Side-chain recognition at a Pseudonocardia CBS domain-containing protein

The site on this CBS domain-containing protein from Pseudonocardia poses a problem of mixed chemistry. Its helices and loops set greasy side chains among charged groups and backbone hydrogen-bonding partners, and a binder must cover the former without stranding the latter. Every structure and binding effect described here is computed, not measured.

Target sequence: MKAGDIVEQLPTVTTADLVSTAVRLMAQAHLPGLIIVDEQSRPRTVLPGTQVLRLSVPRTHQEDPALVRTIDEPHADAFWQELGDLTVGDCLPRPPARPATVPPEATLLEVAALMARLRSPLVAVVDRAGVLVGAITLERLLRTLAAAEPGG

Starting binder, an 89-residue helical miniprotein: HNEEEEAEERFRPTLAVILTLVKEIRQYMIEEAGELSNEEIEEELEEMFEEIKEWALEKVAEEYKDIVESLLDLMFEMSLDEILLAKAQ

A model of the two together, with the target as the first chain:
Amino acid sequence: MKAGDIVEQLPTVTTADLVSTAVRLMAQAHLPGLIIVDEQSRPRTVLPGTQVLRLSVPRTHQEDPALVRTIDEPHADAFWQELGDLTVGDCLPRPPARPATVPPEATLLEVAALMARLRSPLVAVVDRAGVLVGAITLERLLRTLAAAEPGG
Amino acid sequence: HNEEEEAEERFRPTLAVILTLVKEIRQYMIEEAGELSNEEIEEELEEMFEEIKEWALEKVAEEYKDIVESLLDLMFEMSLDEILLAKAQ
Repeated sequence: MKAGDIVEQLPTVTTADLVSTAVRLMAQAHLPGLIIVDEQSRPRTVLPGTQVLRLSVPRTHQEDPALVRTIDEPHADAFWQELGDLTVGDCLPRPPARPATVPPEATLLEVAALMARLRSPLVAVVDRAGVLVGAITLERLLRTLAAAEPGG
Repeated sequence: HNEEEEAEERFRPTLAVILTLVKEIRQYMIEEAGELSNEEIEEELEEMFEEIKEWALEKVAEEYKDIVESLLDLMFEMSLDEILLAKAQ
């Protein structure tokens, strides 16, 4: 079984998309991150969920744990307001992380090794032109590798 | 020849147990997240993953130990992300 056999259609974003949009997509689809693509649907990098969470904590709250523990609704509104007009491009690392990509012919162990080496929770499957075919999450990959897991 | 087959046969069920344990830990930690600081969540999750790692490394053949350890470290980071995101909502 190869990467192309387990690839899924997952939502993507561009660097121009709002961070708030990316956060909502990750929450809705239960994704550990999103693949960032260009206008030709070529993957450029991955936006991991932890990077967005670091930007979501207001600087005044980061050093005062009592304020972070507040559970009322105004803190949820402040979170979304702090994200405001930030784009995905604003949040990317200074040098962008190398995109985790494989061709459809990659073995599942090769995909797992790439995820581990790049610390990427998902991998883009690309065609020979580098155009996104789909993605594989770590969970999808490990469920497939553990295929002898009986439903029983 | 037979040792390679036996190593792969132990690797797959080990992954299945890891997936089950990680899923249950995520669910447990999401339910407890509101009562813990982010630092407390990370510390508890790290302790649970260290126990899984010690168990898993005893189960797999030598040639699989590096990849299993690396995959568990990645699953830790993913689980922490999911728990903290659920807490923030």

All mutations are in the binder. Each mutant is made from and compared with the current lead, initially the starting design.

1. D81F replaces a helix 3 aspartate that lies against target Thr50 and hydrogen-bonds to its backbone. In terms of predicted binding, the mutant is superior and becomes the current lead. Phe81 meets target Met26, Gly49 and Leu53, and burying this nonpolar patch probably outweighs the lost hydrogen bond.

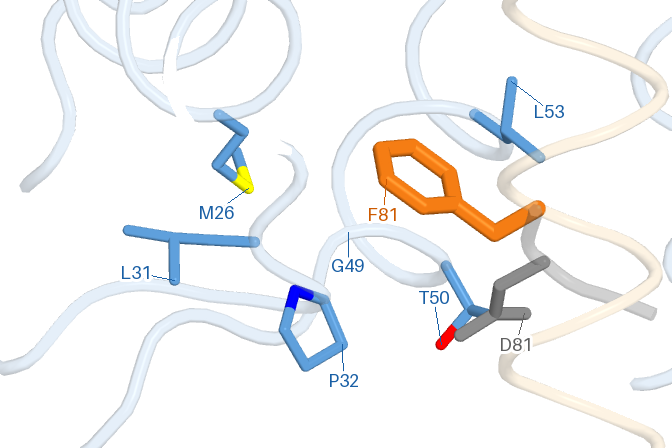
D81F near target Met26, Gly49, Thr50 and Leu53, with the old side chain gray, the new one orange and target residues blue. Dashes in these pictures mark polar contacts in a single prediction; the discussion ignores those that don't recur across predictions.

2. E39K reverses the charge of a helix 2 residue that grazes target Val68. Predicted binding hardly changes, and the lead stands. Lys39 reaches target Arg69, but this seemingly peripheral contact brings no evident benefit.

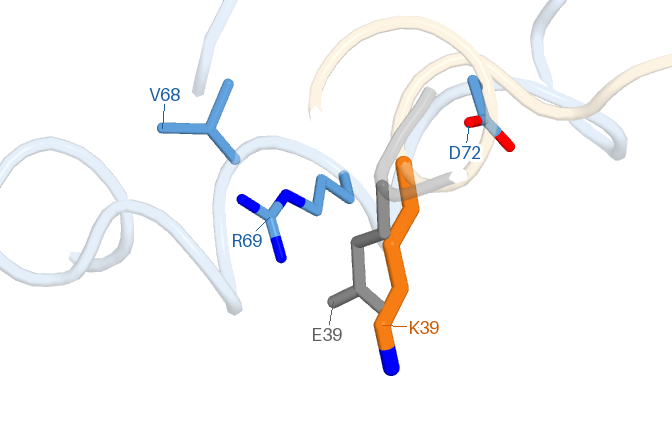
E39K beside target Val68, Arg69 and Asp72.

3. M75F/F81L alters helix 3 where Met75 touches target Leu142 and Phe81 covers target Met26, Gly49 and Leu53. The pair should make binding far weaker. No reliable complex emerges, so crowding at 75 cannot be distinguished from underfilling at 81.

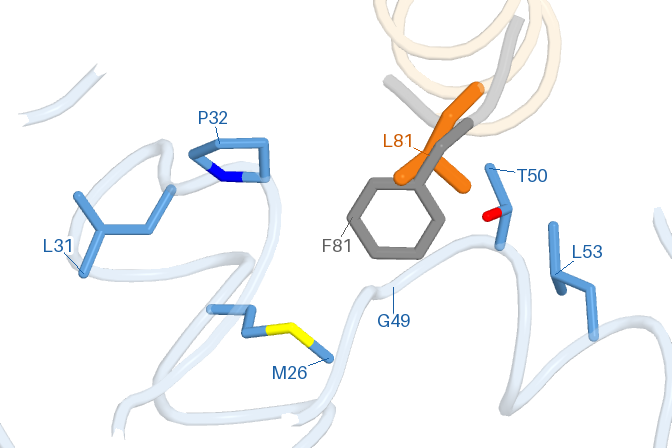
F81L near target Met26, Gly49 and Leu53.

4. L71A/E77Y changes Leu71, which rests against target Ala116, and Glu77, which skims target Thr50, both in helix 3. The predicted outcome is a loss. Ala71 now meets target Leu142 and Tyr77 leans on Thr50, while binder Phe11 and Leu15 lose target Leu109 and Leu142, respectively. The binder may sit differently, though neither mutation can be singled out.

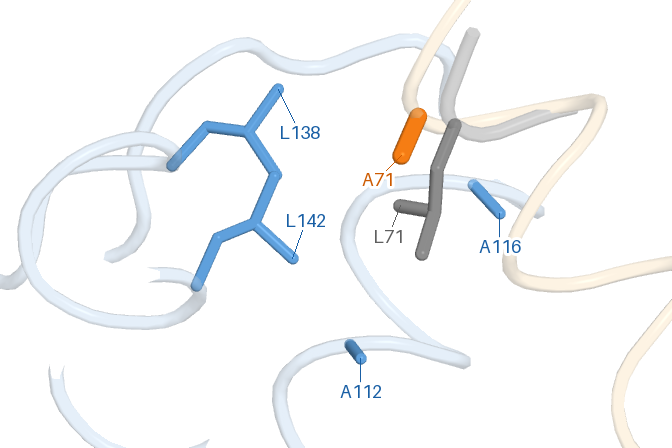
L71A among target Ala112, Ala116, Leu138 and Leu142.

5. E77S alone shortens and neutralizes the glutamate at the edge of target Thr50. The result is modelled as a looser binder. Ser77 remains just as marginal, so the contacts explain little. Charge may matter, since Glu77 pairs with target Arg119 in the starting complex.

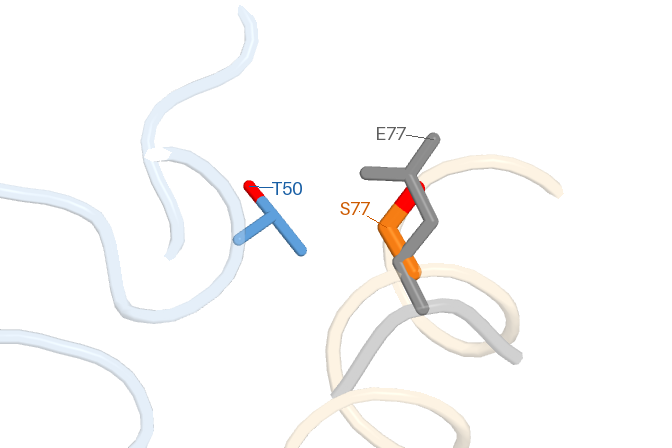
E77S beside target Thr50.

6. L74W/Q89M replaces Leu74, nestled among target Met115, Arg119, Ser120, Pro121 and Leu138, and terminal Gln89, which brushes target Ala27, Ala76 and Trp80. The mutant is predicted to be far inferior and cannot be docked with confidence. Tryptophan plausibly overfills the leucine's niche, but its effect is not isolated.

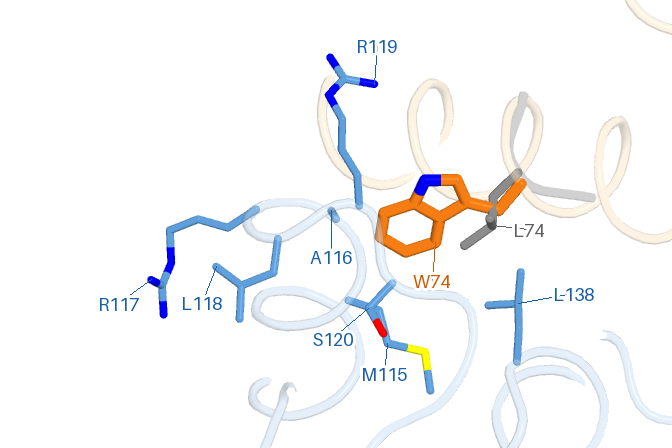
L74W near target Met115, Arg119, Ser120 and Leu138.

7. L71Q puts an amide in place of the leucine against target Ala116. It is expected to hurt binding. Gln71 hydrogen-bonds to the backbone of target Ala112 and touches Leu138 and Leu142, but binder Ile67 loses target Ala112 and Ala113. As the alanine mutant also hints, leucine may help seat this part of helix 3.

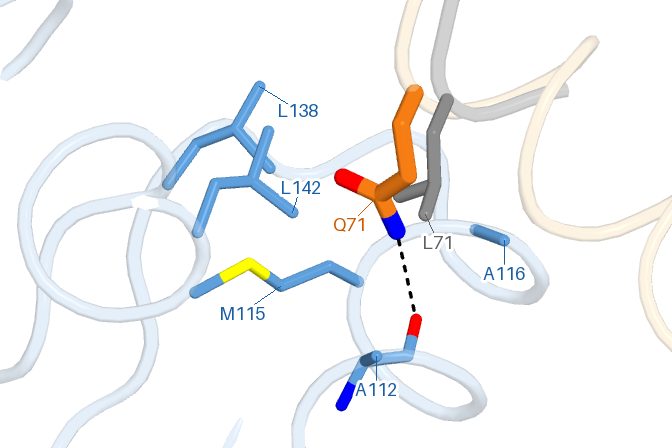
L71Q among target Ala112, Ala116, Leu138 and Leu142.

8. L85Y enlarges a leucine near the end of helix 3 that contacts target Ala27 and Phe79. It should weaken binding. Tyr85 keeps Ala27 and reaches target Val23 and Trp80, but gives up Phe79, and binder Asn38 loses a hydrogen bond to the backbone of target Ile71. The phenol presumably fits this nonpolar surface less well.

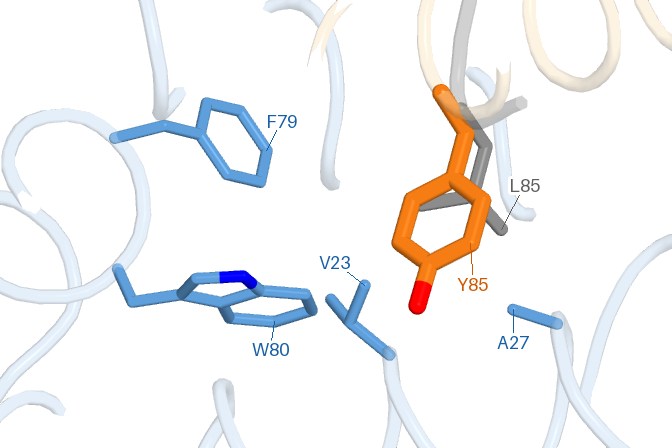
L85Y near target Val23, Ala27, Phe79 and Trp80.

9. M78H exchanges a helix 3 methionine lying against target Pro32, Pro121 and Leu138. The computed outcome is a large gain, and this mutant becomes the current lead. His78 hydrogen-bonds to the backbone of target His30 and contacts Leu31 and Pro32, while binder Glu82 gains its own hydrogen bond to His30. The imidazole appears to supply both shape and polarity for this loop.

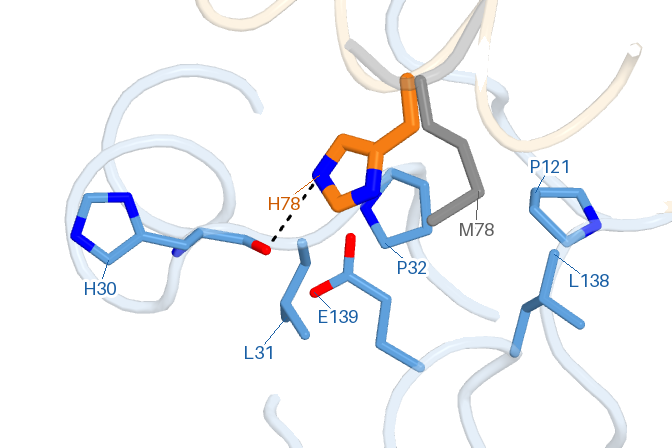
M78H near target His30, Leu31, Pro32, Pro121 and Leu138.

10. E82Q removes the charge from the glutamate bonded to target His30. The resulting binder is predicted to be much looser. Gln82 only grazes target His30 and Leu31, and binder His78 loses its backbone hydrogen bond and its contact with Leu31. The two binder residues seem to grip the loop cooperatively, with the carboxylate a better acceptor than the amide.

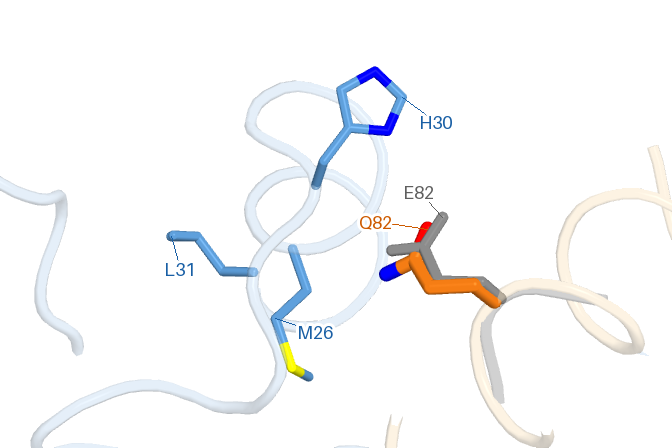
E82Q near target Met26, His30 and Leu31.

11. E42P replaces a helix 2 glutamate in slight contact with target Val68. In predicted binding, the mutant falls far below the lead. Pro42 has no lasting target contact, and distant contacts disappear, including those of binder Ile67 with target Ala112 and Ala113. Proline lacks a backbone NH and probably distorts the helix and the fold it supports.

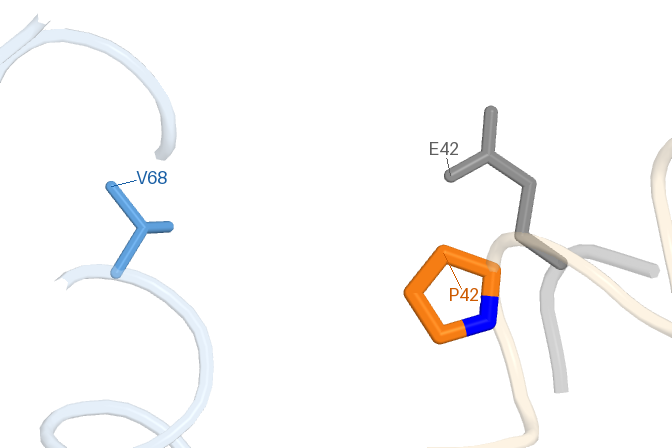
E42P beside target Val68.

12. S37A/L84A trims loop residue Ser37, which brushes target Asp72, and helix 3 residue Leu84, which touches target Leu53 and Val68. The pair is expected to impair binding. Ala37 makes no persistent contact, and Ala84 retains only Leu53. Either reduced nonpolar coverage or an altered loop could be responsible.

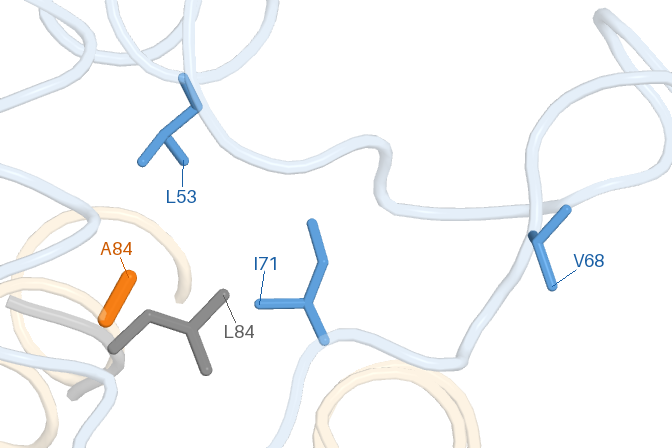
L84A near target Leu53, Val68 and Ile71.

13. L15Y/A88R enlarges Leu15 of helix 1, against target Leu142 and Leu145, and Ala88 of helix 3, against target Phe79. Binding should be about the same, and neither mutation is kept. Tyr15 adds target Ala146 to the old contacts, and Arg88 stays with Phe79. Both sites may have spare room, although opposing effects could cancel.

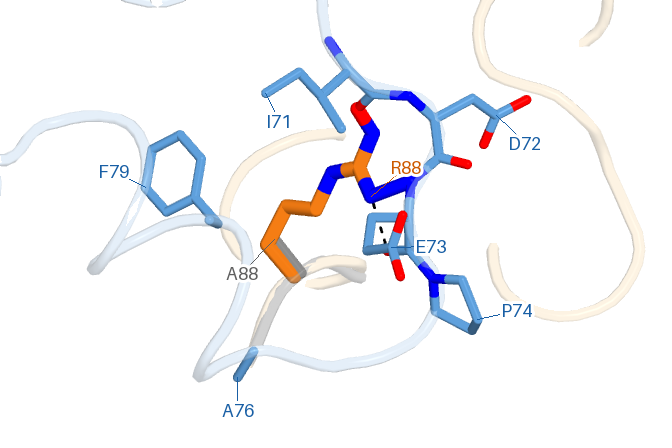
A88R near target Asp72, Glu73, Ala76 and Phe79.

14. E82H/L84P changes Glu82, the partner of target His30, and Leu84, which contacts target Leu53 and Val68. The predicted outcome is a heavy loss, with no dependable binding geometry. Removing the carboxylate and placing proline in helix 3 are each plausible causes.

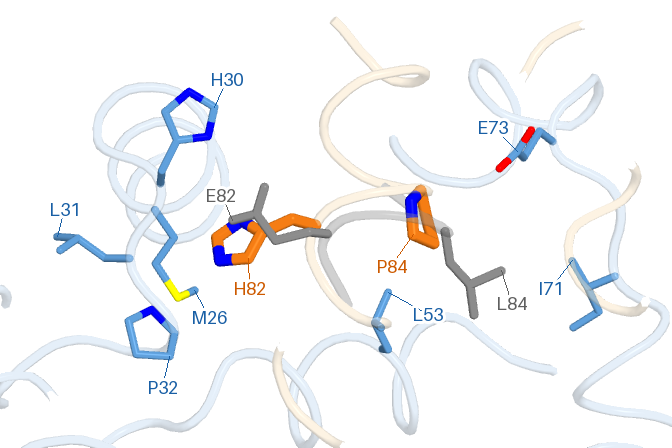
E82H/L84P near target His30, Leu31, Leu53 and Ile71.

15. F81A removes the ring covering target Met26, Gly49 and Leu53. The mutant is modelled as a much looser binder. Ala81 scarcely reaches target Thr50 and Leu53, and a new contact between binder Leu85 and Leu53 does not compensate. A methyl group seems too small to fill the patch.

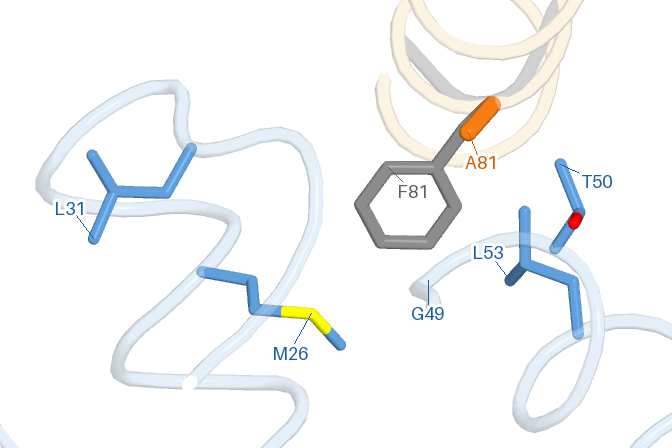
F81A near target Met26, Gly49, Thr50 and Leu53.

16. N38F replaces a helix 2 asparagine that touches target Val68, Ile71 and Asp72, hydrogen-bonding to the Val68 backbone and, through its own backbone, to Asp72. Predicted binding is on par with the lead, which is retained. Phe38 keeps only a contact with Asp72, suggesting that these hydrogen bonds offer little net benefit over water.

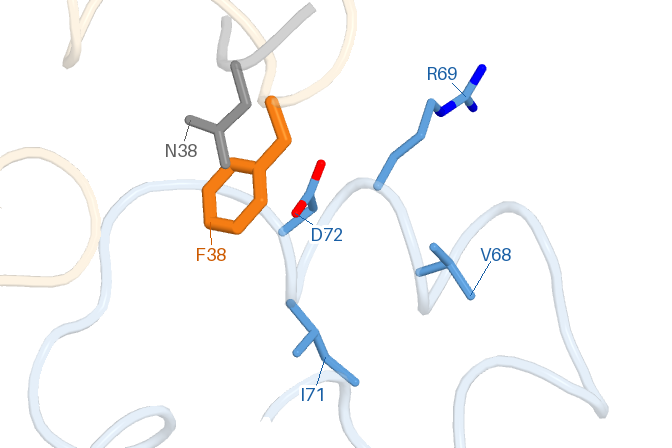
N38F near target Val68, Ile71 and Asp72.

17. R26I/L85A removes a helix 1 salt bridge to target Glu139 and shortens the leucine now against target Val23, Ala27 and Phe79. The pair is expected to damage binding severely. No trustworthy placement is found, leaving the shares of lost charge and lost bulk unresolved.

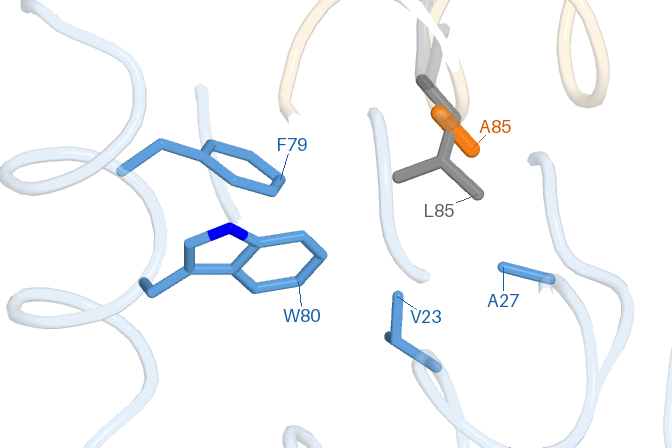
L85A near target Val23, Ala27, Phe79 and Trp80.

18. I67M/E69S changes two helix 3 residues: Ile67, against target Ala112 and Ala113, and Glu69, which has no consistent target contact. The pair should tighten binding, and it joins the current lead. Met67 extends to target Ala116 as well, while Ser69 stays clear of the target. Flexible methionine may follow this shallow alanine surface better, but the serine could also contribute.

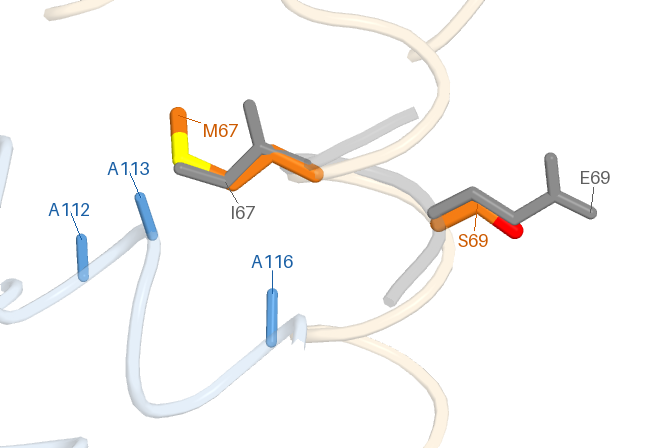
I67M/E69S with target Ala112, Ala113 and Ala116.

The best design overall carries I67M/E69S/M78H/D81F. It is predicted to bind far better than the starting design, with a confidently modelled interface.

Final sequence: HNEEEEAEERFRPTLAVILTLVKEIRQYMIEEAGELSNEEIEEELEEMFEEIKEWALEKVAEEYKDMVSSLLDLMFEHSLFEILLAKAQ

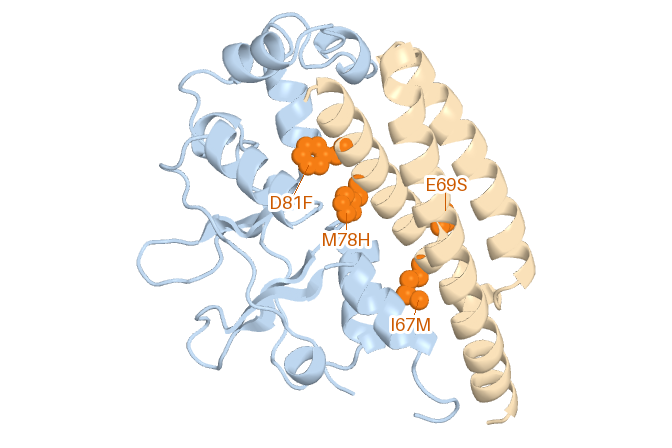
The final complex, with the target pale blue, the binder pale orange and side chains that differ from the start as orange spheres.

The predictions favor a largely nonpolar face on binder helix 3, interrupted by a specific polar pair. Position 81 wants a large hydrophobe, here phenylalanine, over target Met26, Gly49 and Leu53. Binder His78 and Glu82 hold the target's His30 loop through hydrogen bonds. Leucines at 71, 74, 84 and 85 and methionines at 67 and 75 complete the face, although the evidence for 67, 74, 75 and 84 comes only from paired mutations. On helix 1, binder Phe11, Leu15 and Leu19 cover target Leu109, Leu142 and Leu145, while binder Arg26 and Asp73 form salt bridges with target Glu139 and Arg119, respectively.

The predictions disfavor proline within the helices, a small residue at 81, glutamine at 71 or 82, serine at 77 and tyrosine at 85. Added bulk at 74 or 75 is also suspect, whereas positions 38 and 39 appear tolerant.